The site on the ferredoxin-type protein NapF from Actinobacillus poses a mixed chemical problem. Made largely of loops, it sets greasy side chains (M68, F84, L162, L163) among charged ones (D72, R74, D81, E156) and exposed backbone. A binder has to cover the grease while leaving polar groups with partners.

Target sequence: MLGKNKLPPLEFTPRVFSRRELFTGFFRHAQPNRSQLRIENRPPFAAPEHLFQAACDGCGKCVTACPMGVIDIRRQQAVLDLTFSACTLCGKCAENCPTQALHLSFKKDTELRPQFSTACLHTKGQPCDSCIQSCPQQAISPELTINHDLCNGCGECKQACLLAAVSLKGTN

Starting binder, an 83-residue helical minibinder: SRKFRFFIFRYLRQLRKVNSEEMFELLQKKFAKQLKKMKKRMSKEELEEFKRDVQEMFREELREGENREKIGKLKEVAEKILN

Predicted structure:
Amino acid sequence: MLGKNKLPPLEFTPRVFSRRELFTGFFRHAQPNRSQLRIENRPPFAAPEHLFQAACDGCGKCVTACPMGVIDIRRQQAVLDLTFSACTLCGKCAENCPTQALHLSFKKDTELRPQFSTACLHTKGQPCDSCIQSCPQQAISPELTINHDLCNGCGECKQACLLAAVSLKGTN
Amino acid sequence: SRKFRFFIFRYLRQLRKVNSEEMFELLQKKFAKQLKKMKKRMSKEELEEFKRDVQEMFREELREGENREKIGKLKEVAEKILN
Repeated sequence: MLGKNKLPPLEFTPRVFSRRELFTGFFRHAQPNRSQLRIENRPPFAAPEHLFQAACDGCGKCVTACPMGVIDIRRQQAVLDLTFSACTLCGKCAENCPTQALHLSFKKDTELRPQFSTACLHTKGQPCDSCIQSCPQQAISPELTINHDLCNGCGECKQACLLAAVSLKGTN
Repeated sequence: SRKFRFFIFRYLRQLRKVNSEEMFELLQKKFAKQLKKMKKRMSKEELEEFKRDVQEMFREELREGENREKIGKLKEVAEKILN
């Protein structure tokens, strides 16, 4: 099912920001919390939010490239929507981003983490491990605690839960 | 198109892990609810393409032979919602 991912080196095309400007200069002058919070869920490999907003032009190449169909355009910006499917963190969205708002050098992480509602069978004292078994990073303990270093926010746990007890939330 | 095909594939994969009638009823309920939501987000053109994809995918899965009764029930749910 997962194919061989033989990715060519990305050619650098500085349309909005050089890679150096995105990485080094702007962060040194930003206030700690001003631009770090996502206003929308973003695909993995996204530049920090303020740089993402400046660079992304809503061209839709990432939508076409995503094999899982989890990227949409809203308000002329790419957003991640895990309602019907999960992200494989394959990087095809970043490989096809002409403005480098998405780029393979940014975090391989959607920045989303699961939260469990009272619909979860564990809160009712009943056994269930569907989300645990589905997690490709093995980031969910039997007690439903999340190892945030292992989790990459793929959303497989949300898709596996038959009770709709799993939501995916950003870090804010 | 691609996200819609993978939706069906995911439920067919989950069906292979169902080991009780109670789990199957939950899966059918979730499938129906999500499919209704997905249909509301489709254009007319996307819906017609999806209907063809659904028929092909269920036909292939039924041909391959495991859990035919349950696969047939999911197919019926899909046809009722999409038509």

All structures and binding effects here are computed predictions, not experimental measurements. Each variant is built on and compared with the parent, the best design so far.

Problem: Binder K75, in helix 4, has no steady target contact. Is the binder weaker or stronger with K75R?

Solution: Neither, by prediction. Arginine keeps the charge and also stays clear of the target. The parent is unchanged.

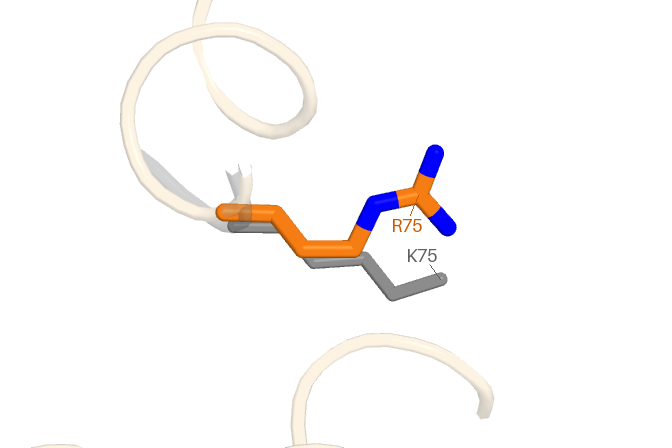
K75R, with no target residue near enough to draw; close-ups show old side chains gray, new ones orange and target residues blue. Dashes in these pictures mark polar contacts in a single prediction; some don't hold up in repeat predictions, and the text doesn't count them.

Problem: Binder F6, in helix 1, rests on target M68. Does F6Y lose or gain affinity?

Solution: Neither is predicted, so F6 stays. Tyrosine covers M68 too, and its hydroxyl apparently adds little.

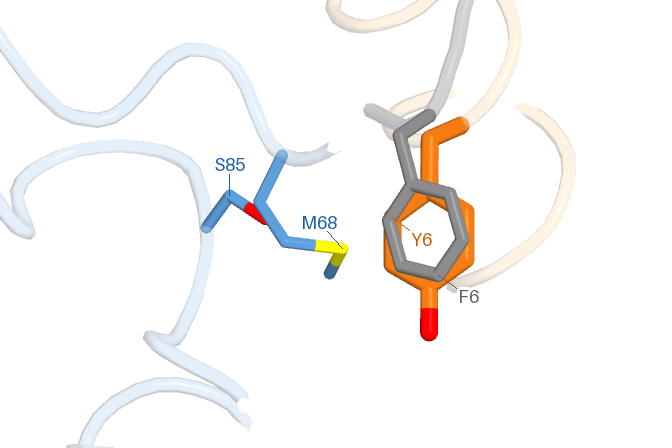
F6Y beside target M68 and S85.

Problem: Binder R10, in helix 1, forms a salt bridge with target E156 and lies against Q159. Is R10S a weaker or stronger partner?

Solution: Much weaker, the prediction says. Serine hydrogen-bonds to Q159 but cannot replace the charge pair. Binder F6 and M23 pick up packing, while binder Q14 and Q34 lose their bonds to the target backbone. Arginine's reach and charge probably steady the wider interface.

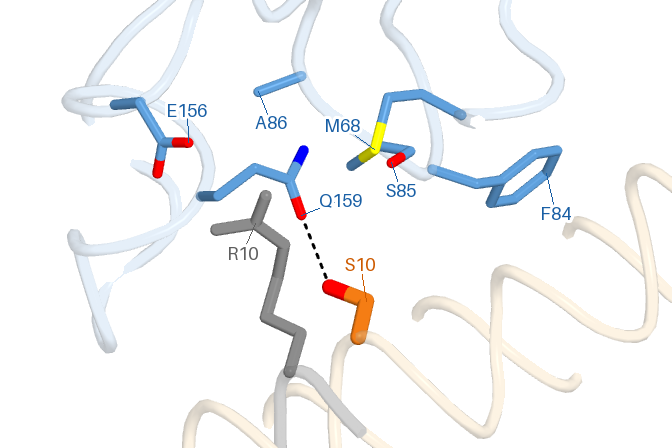
R10S with target E156, Q159 and neighbours.

Problem: Binder Q14, in helix 1, hydrogen-bonds to the backbone of target A160. How does Q14G affect binding?

Solution: Very negatively, as modelled, and no reliable placement on the target emerges. Glycine removes the side chain and may also loosen the helix.

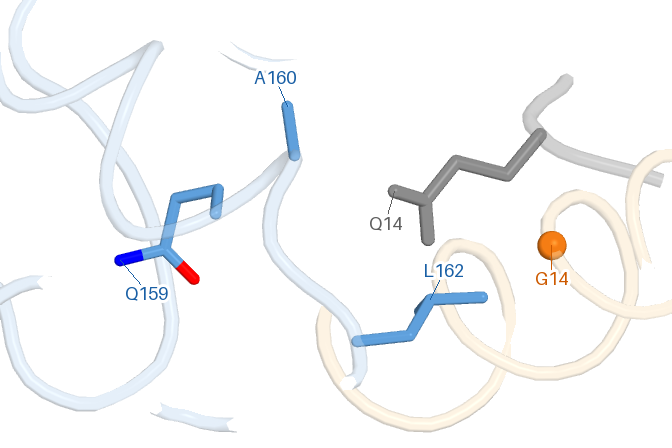
Q14G near target Q159, A160 and L162.

Problem: Does Q14M, at that same binder position facing target A160, improve or worsen binding?

Solution: It improves predicted binding and gives the new parent. Methionine gives up the hydrogen bond and lies against target L162, while binder K30 gains a bond to the backbone of target K158. A long nonpolar side chain seems to suit this leucine-flanked spot better than an amide.

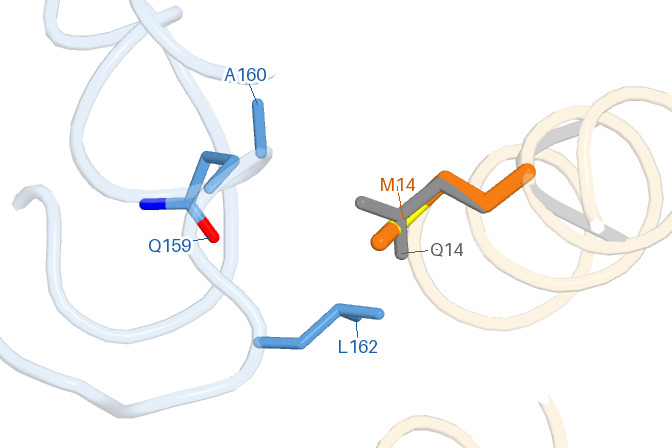
Q14M near target Q159, A160 and L162.

Problem: In helix 1, binder K3 touches target G69, and F7 touches target F84. In helix 2, L26 covers target L162 and L163, while K30 bonds to the target backbone at K158, Q159 and C161. Is K3E/F7A/L26M/K30E a tighter or looser binder?

Solution: Looser, by prediction, and it is dropped. Binder E3, A7 and F4 all touch target F84, but M26 keeps only L163, and E30 merely leans on target A164. Glutamate cannot donate hydrogen bonds to backbone carbonyls, a plausible cause, though the four mutations cannot be separated.

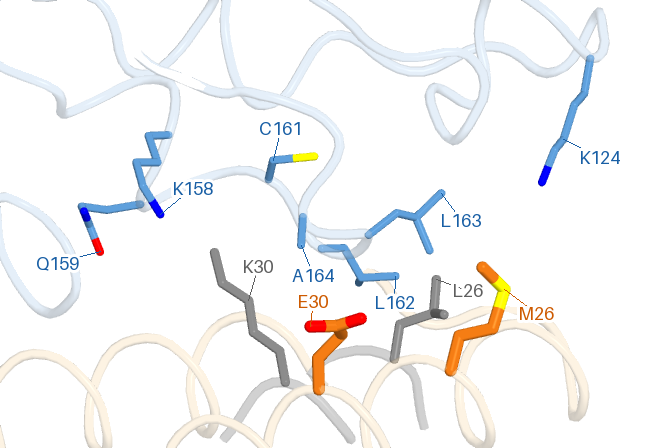
K30E and L26M around target K158, Q159 and C161 to A164.

Problem: Binder K3, F6 and L26 meet target G69, M68 and the L162/L163 pair, respectively. Binder Q34, in helix 2, bonds to the backbone of target T83 and touches F84. Weaker or stronger: K3R/F6G/L26P/Q34K?

Solution: Far weaker, as computed, with no dependable bound arrangement. Glycine and proline could disturb both contact helices, but no single mutation can be blamed.

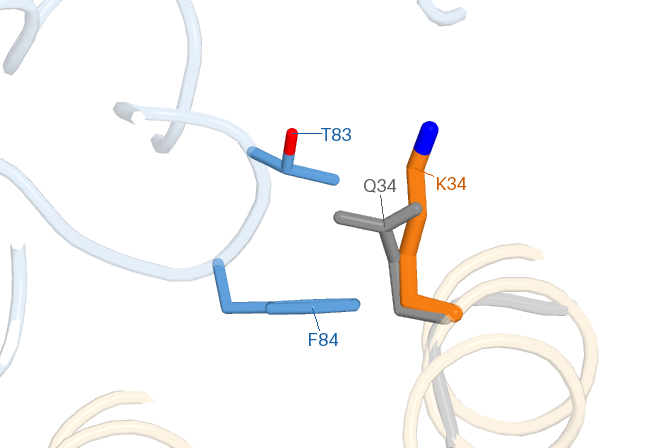
Q34K, overlaid on the parent's pose, by target T83 and F84.

Problem: Binder L26 spans target L162 and L163. Does L26A alone lose or gain affinity?

Solution: It loses predicted affinity, so leucine stays. Alanine reaches only L162, probably leaving more of this greasy patch exposed to water.

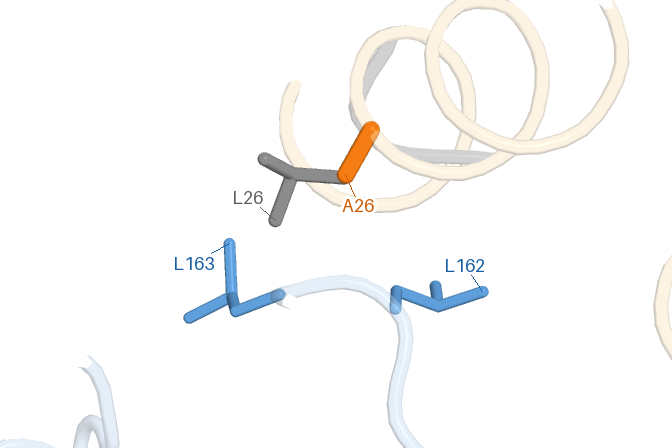
L26A facing target L162 and L163.

Problem: Binder Q34 holds the backbone of target T83 and touches F84. Is Q34G a weaker or stronger partner?

Solution: Much weaker, it appears from the model. Glycine loses the hydrogen bond and only grazes F84. Binder L26 also slips off target L162, and K30 loses its bond to target Q159, suggesting that glutamine helps seat all of helix 2.

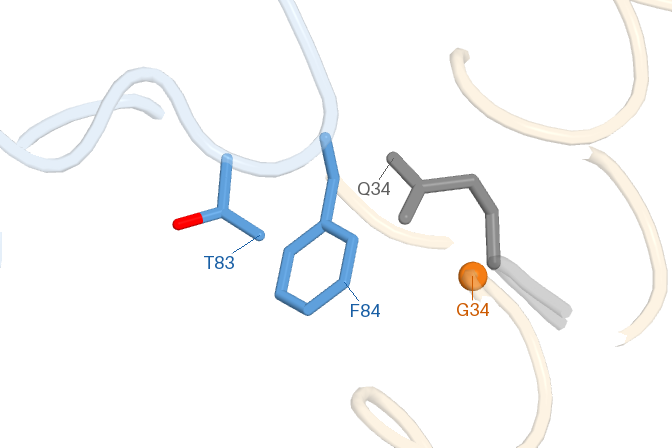
Q34G beside target T83 and F84.

Problem: Binder I8, in helix 1, makes no lasting target contact. What is the impact of I8V?

Solution: Negligible, by prediction, and the parent stands. Valine does not engage the target either, and one carbon fewer seems tolerable here.

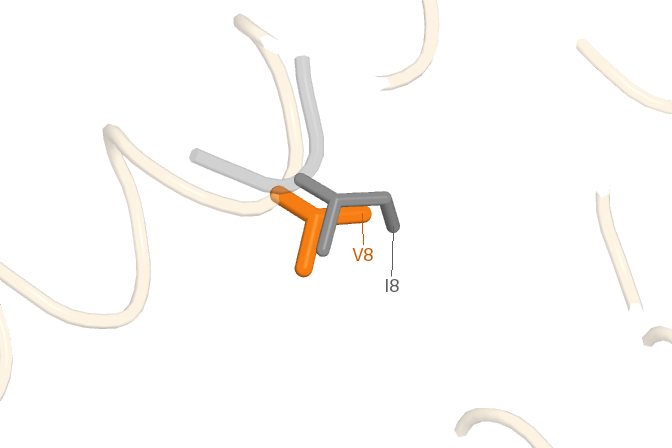
I8V, with no target residue near enough to draw.

Problem: Binder R13, in helix 1, has no steady target partner. In helix 2, Q34, K37 and R41 surround target F84; Q34 also bonds to target T83, and R41 pairs with target D81 near the like-charged R74. Does R13H/Q34H/K37W/R41E improve or worsen binding?

Solution: It greatly worsens predicted binding, and the model cannot place it with confidence. Glutamate might repel D81, and the new rings might fit poorly around F84, but their separate effects are unknown.

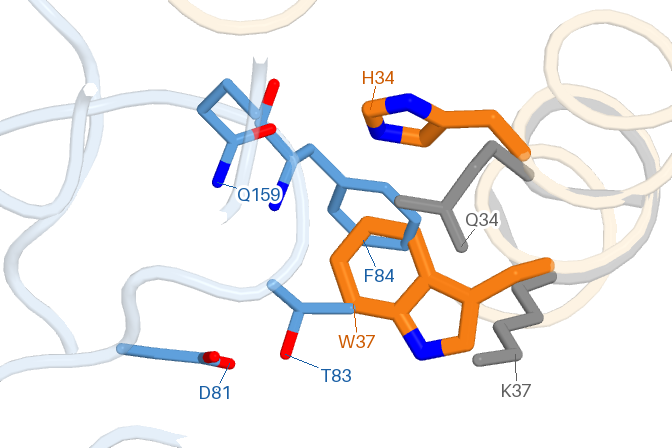
Q34H and K37W, overlaid on the parent's pose, near target D81, T83 and F84.

Problem: Binder Q34 reaches both target T83 and F84. Is Q34T a tighter or looser binder?

Solution: Much looser, as modelled. Threonine keeps the F84 contact but loses the hydrogen bond. Polarity alone seems insufficient: this side chain is probably too short, and its branching is less comfortable in a helix.

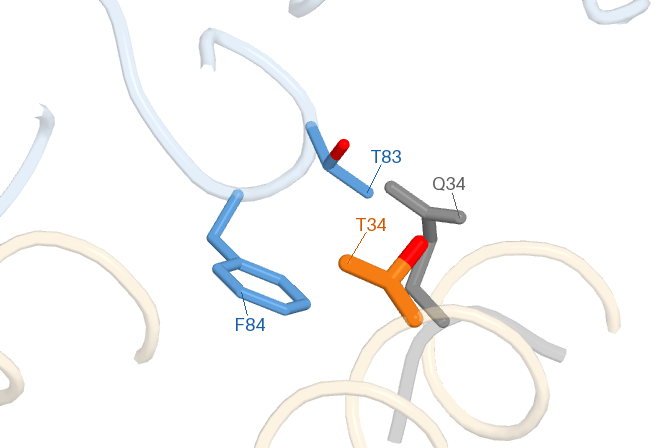
Q34T beside target T83 and F84.

Problem: Binder L27, in helix 2, sits against target L162. Weaker or stronger: L27M?

Solution: Weaker, by prediction, so L27 remains. Methionine still touches L162, and the contacts do not explain the loss; its greater flexibility may be a cost.

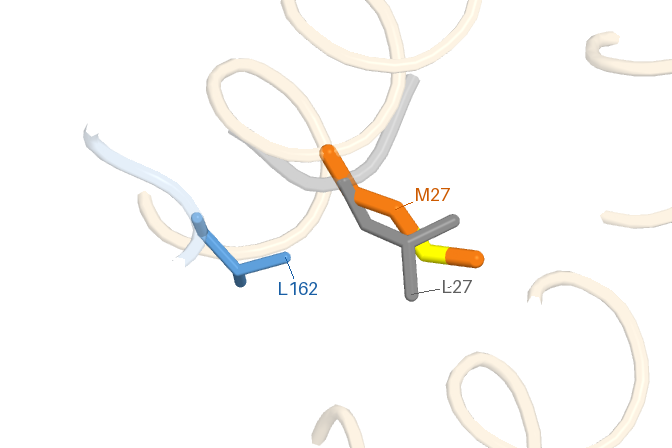
L27M against target L162.

Problem: Does L27F, replacing the same binder leucine against target L162, lose or gain affinity?

Solution: It loses a great deal of predicted affinity. The ring touches L162, as binder M23 now does, but binder L26 loses that contact. Extra bulk probably disrupts the packing. With methionine also disfavored, shape seems to matter as well as greasiness.

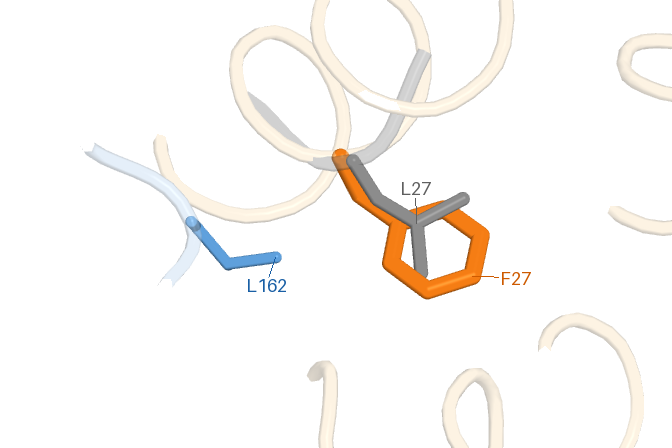
L27F against target L162.

Problem: Binder K30 bonds to the backbone of target K158, Q159 and C161 and lies along C161 and L162. Is K30N a weaker or stronger partner?

Solution: Far weaker, the model suggests. Asparagine keeps only the L162 contact, and binder Q34 loses its bond to target T83. Lysine's long arm probably delivers a positive charge to carbonyl oxygens that a short, neutral amide cannot reach.

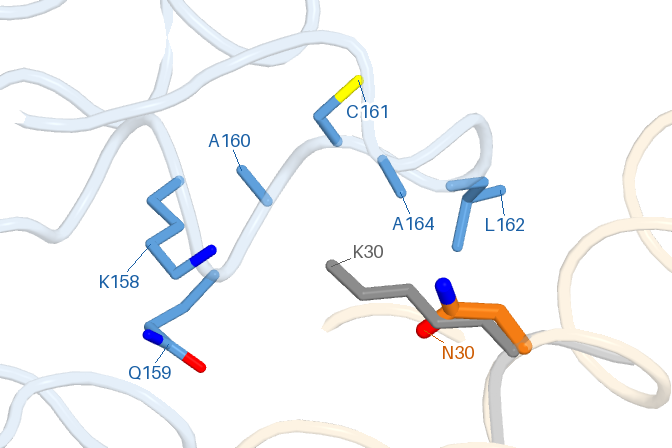
K30N by target K158 to L162 and A164.

Problem: Binder F6 lies on target M68. How does F6I affect binding?

Solution: Positively, as computed, and this variant becomes the parent, keeping Q14M. Isoleucine still covers M68, and binder R2 gains a hydrogen bond to the backbone of target C66. Since tyrosine was neutral, trading a ring for a compact side chain may be what lets helix 1 settle better.

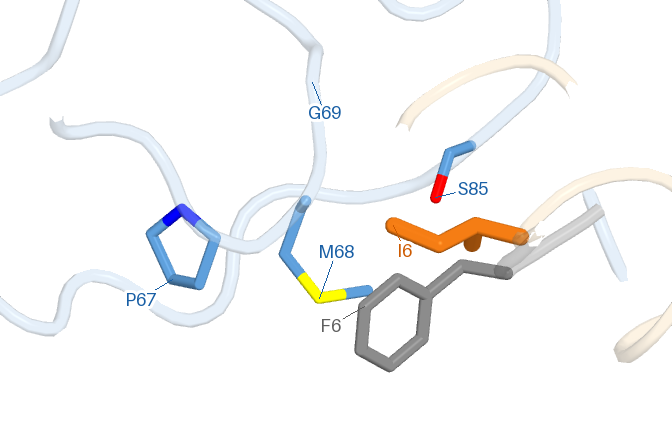
F6I among target P67, M68, G69 and S85.

Problem: In this parent, binder Q34 still bonds to target T83 and touches F84. Does Q34G now improve or worsen binding?

Solution: It worsens predicted binding, though less severely than before, and Q34 stays. Glycine again loses the bond and scarcely meets F84, but the neighbouring contacts survive. I6 may cushion the loss.

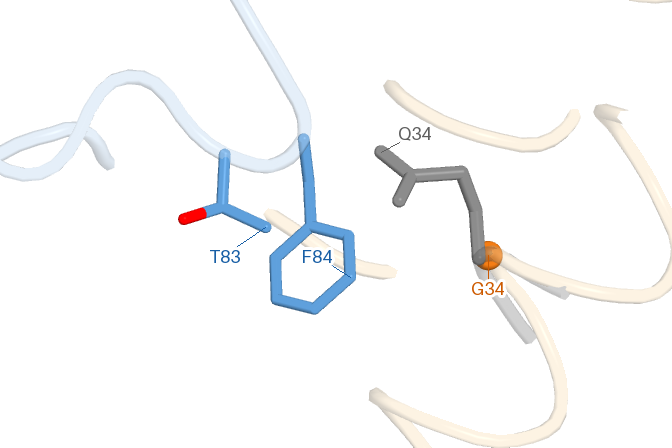
Q34G in the I6 background, beside target T83 and F84.

Problem: Binder F4 and F9, in helix 1, and E22, in helix 2, have no steady target contacts; M38, in helix 2, touches target F84. Is F4Y/F9E/E22F/M38A a tighter or looser binder?

Solution: Tighter, by prediction, and all four mutations are kept. Binder Y4 now meets target F84, and A38 still does, although Q34 no longer touches it. Binder F22 just brushes target L121, and E9 makes no steady contact. Repacking around F84 may explain the gain, but no mutation can be credited alone.

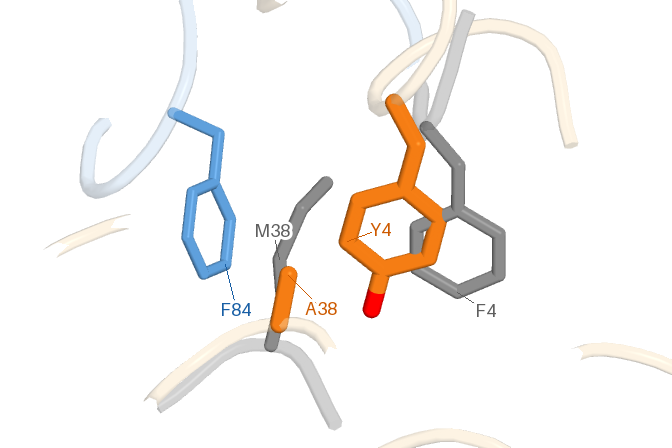
M38A and F4Y around target F84.

The best design overall is F4Y/F6I/F9E/Q14M/E22F/M38A, predicted to bind far better than the start, with a confidently modelled interface.

Final binder: SRKYRIFIERYLRMLRKVNSEFMFELLQKKFAKQLKKAKKRMSKEELEEFKRDVQEMFREELREGENREKIGKLKEVAEKILN

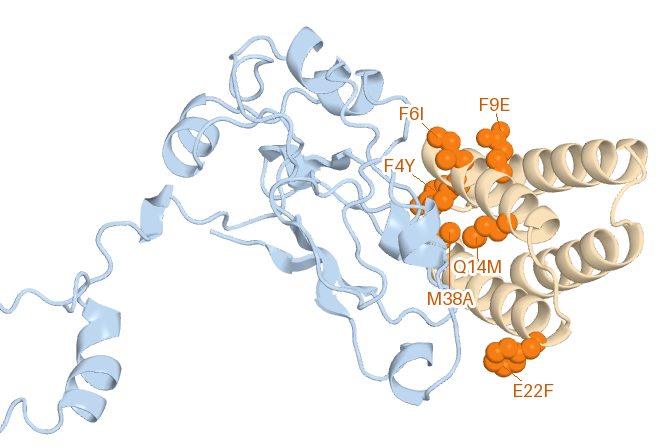
The final complex, target pale blue and binder pale orange, with side chains that differ from the start as orange spheres.

The predictions favor long polar side chains at three binder anchors: R10 for target E156, K30 for the target backbone at K158, Q159 and C161, and Q34 for the backbone of target T83. For nonpolar cover, they favor binder I6 on target M68, and L26 and L27 on the target's L162/L163 patch. Methionine is preferred at binder position 14, although its L162 contact is not evident in the final model.

Binder Y4, F7, K37, A38 and R41 enclose target F84, while binder K3 and R41 pair with target D72 and D81, respectively. None of these was tested alone, so their roles are less certain. The predictions disfavor shortening the anchors, glycine at binder 14 or 34, alanine at 26, and methionine or phenylalanine at 27. Conservative swaps away from the target are expected to change little.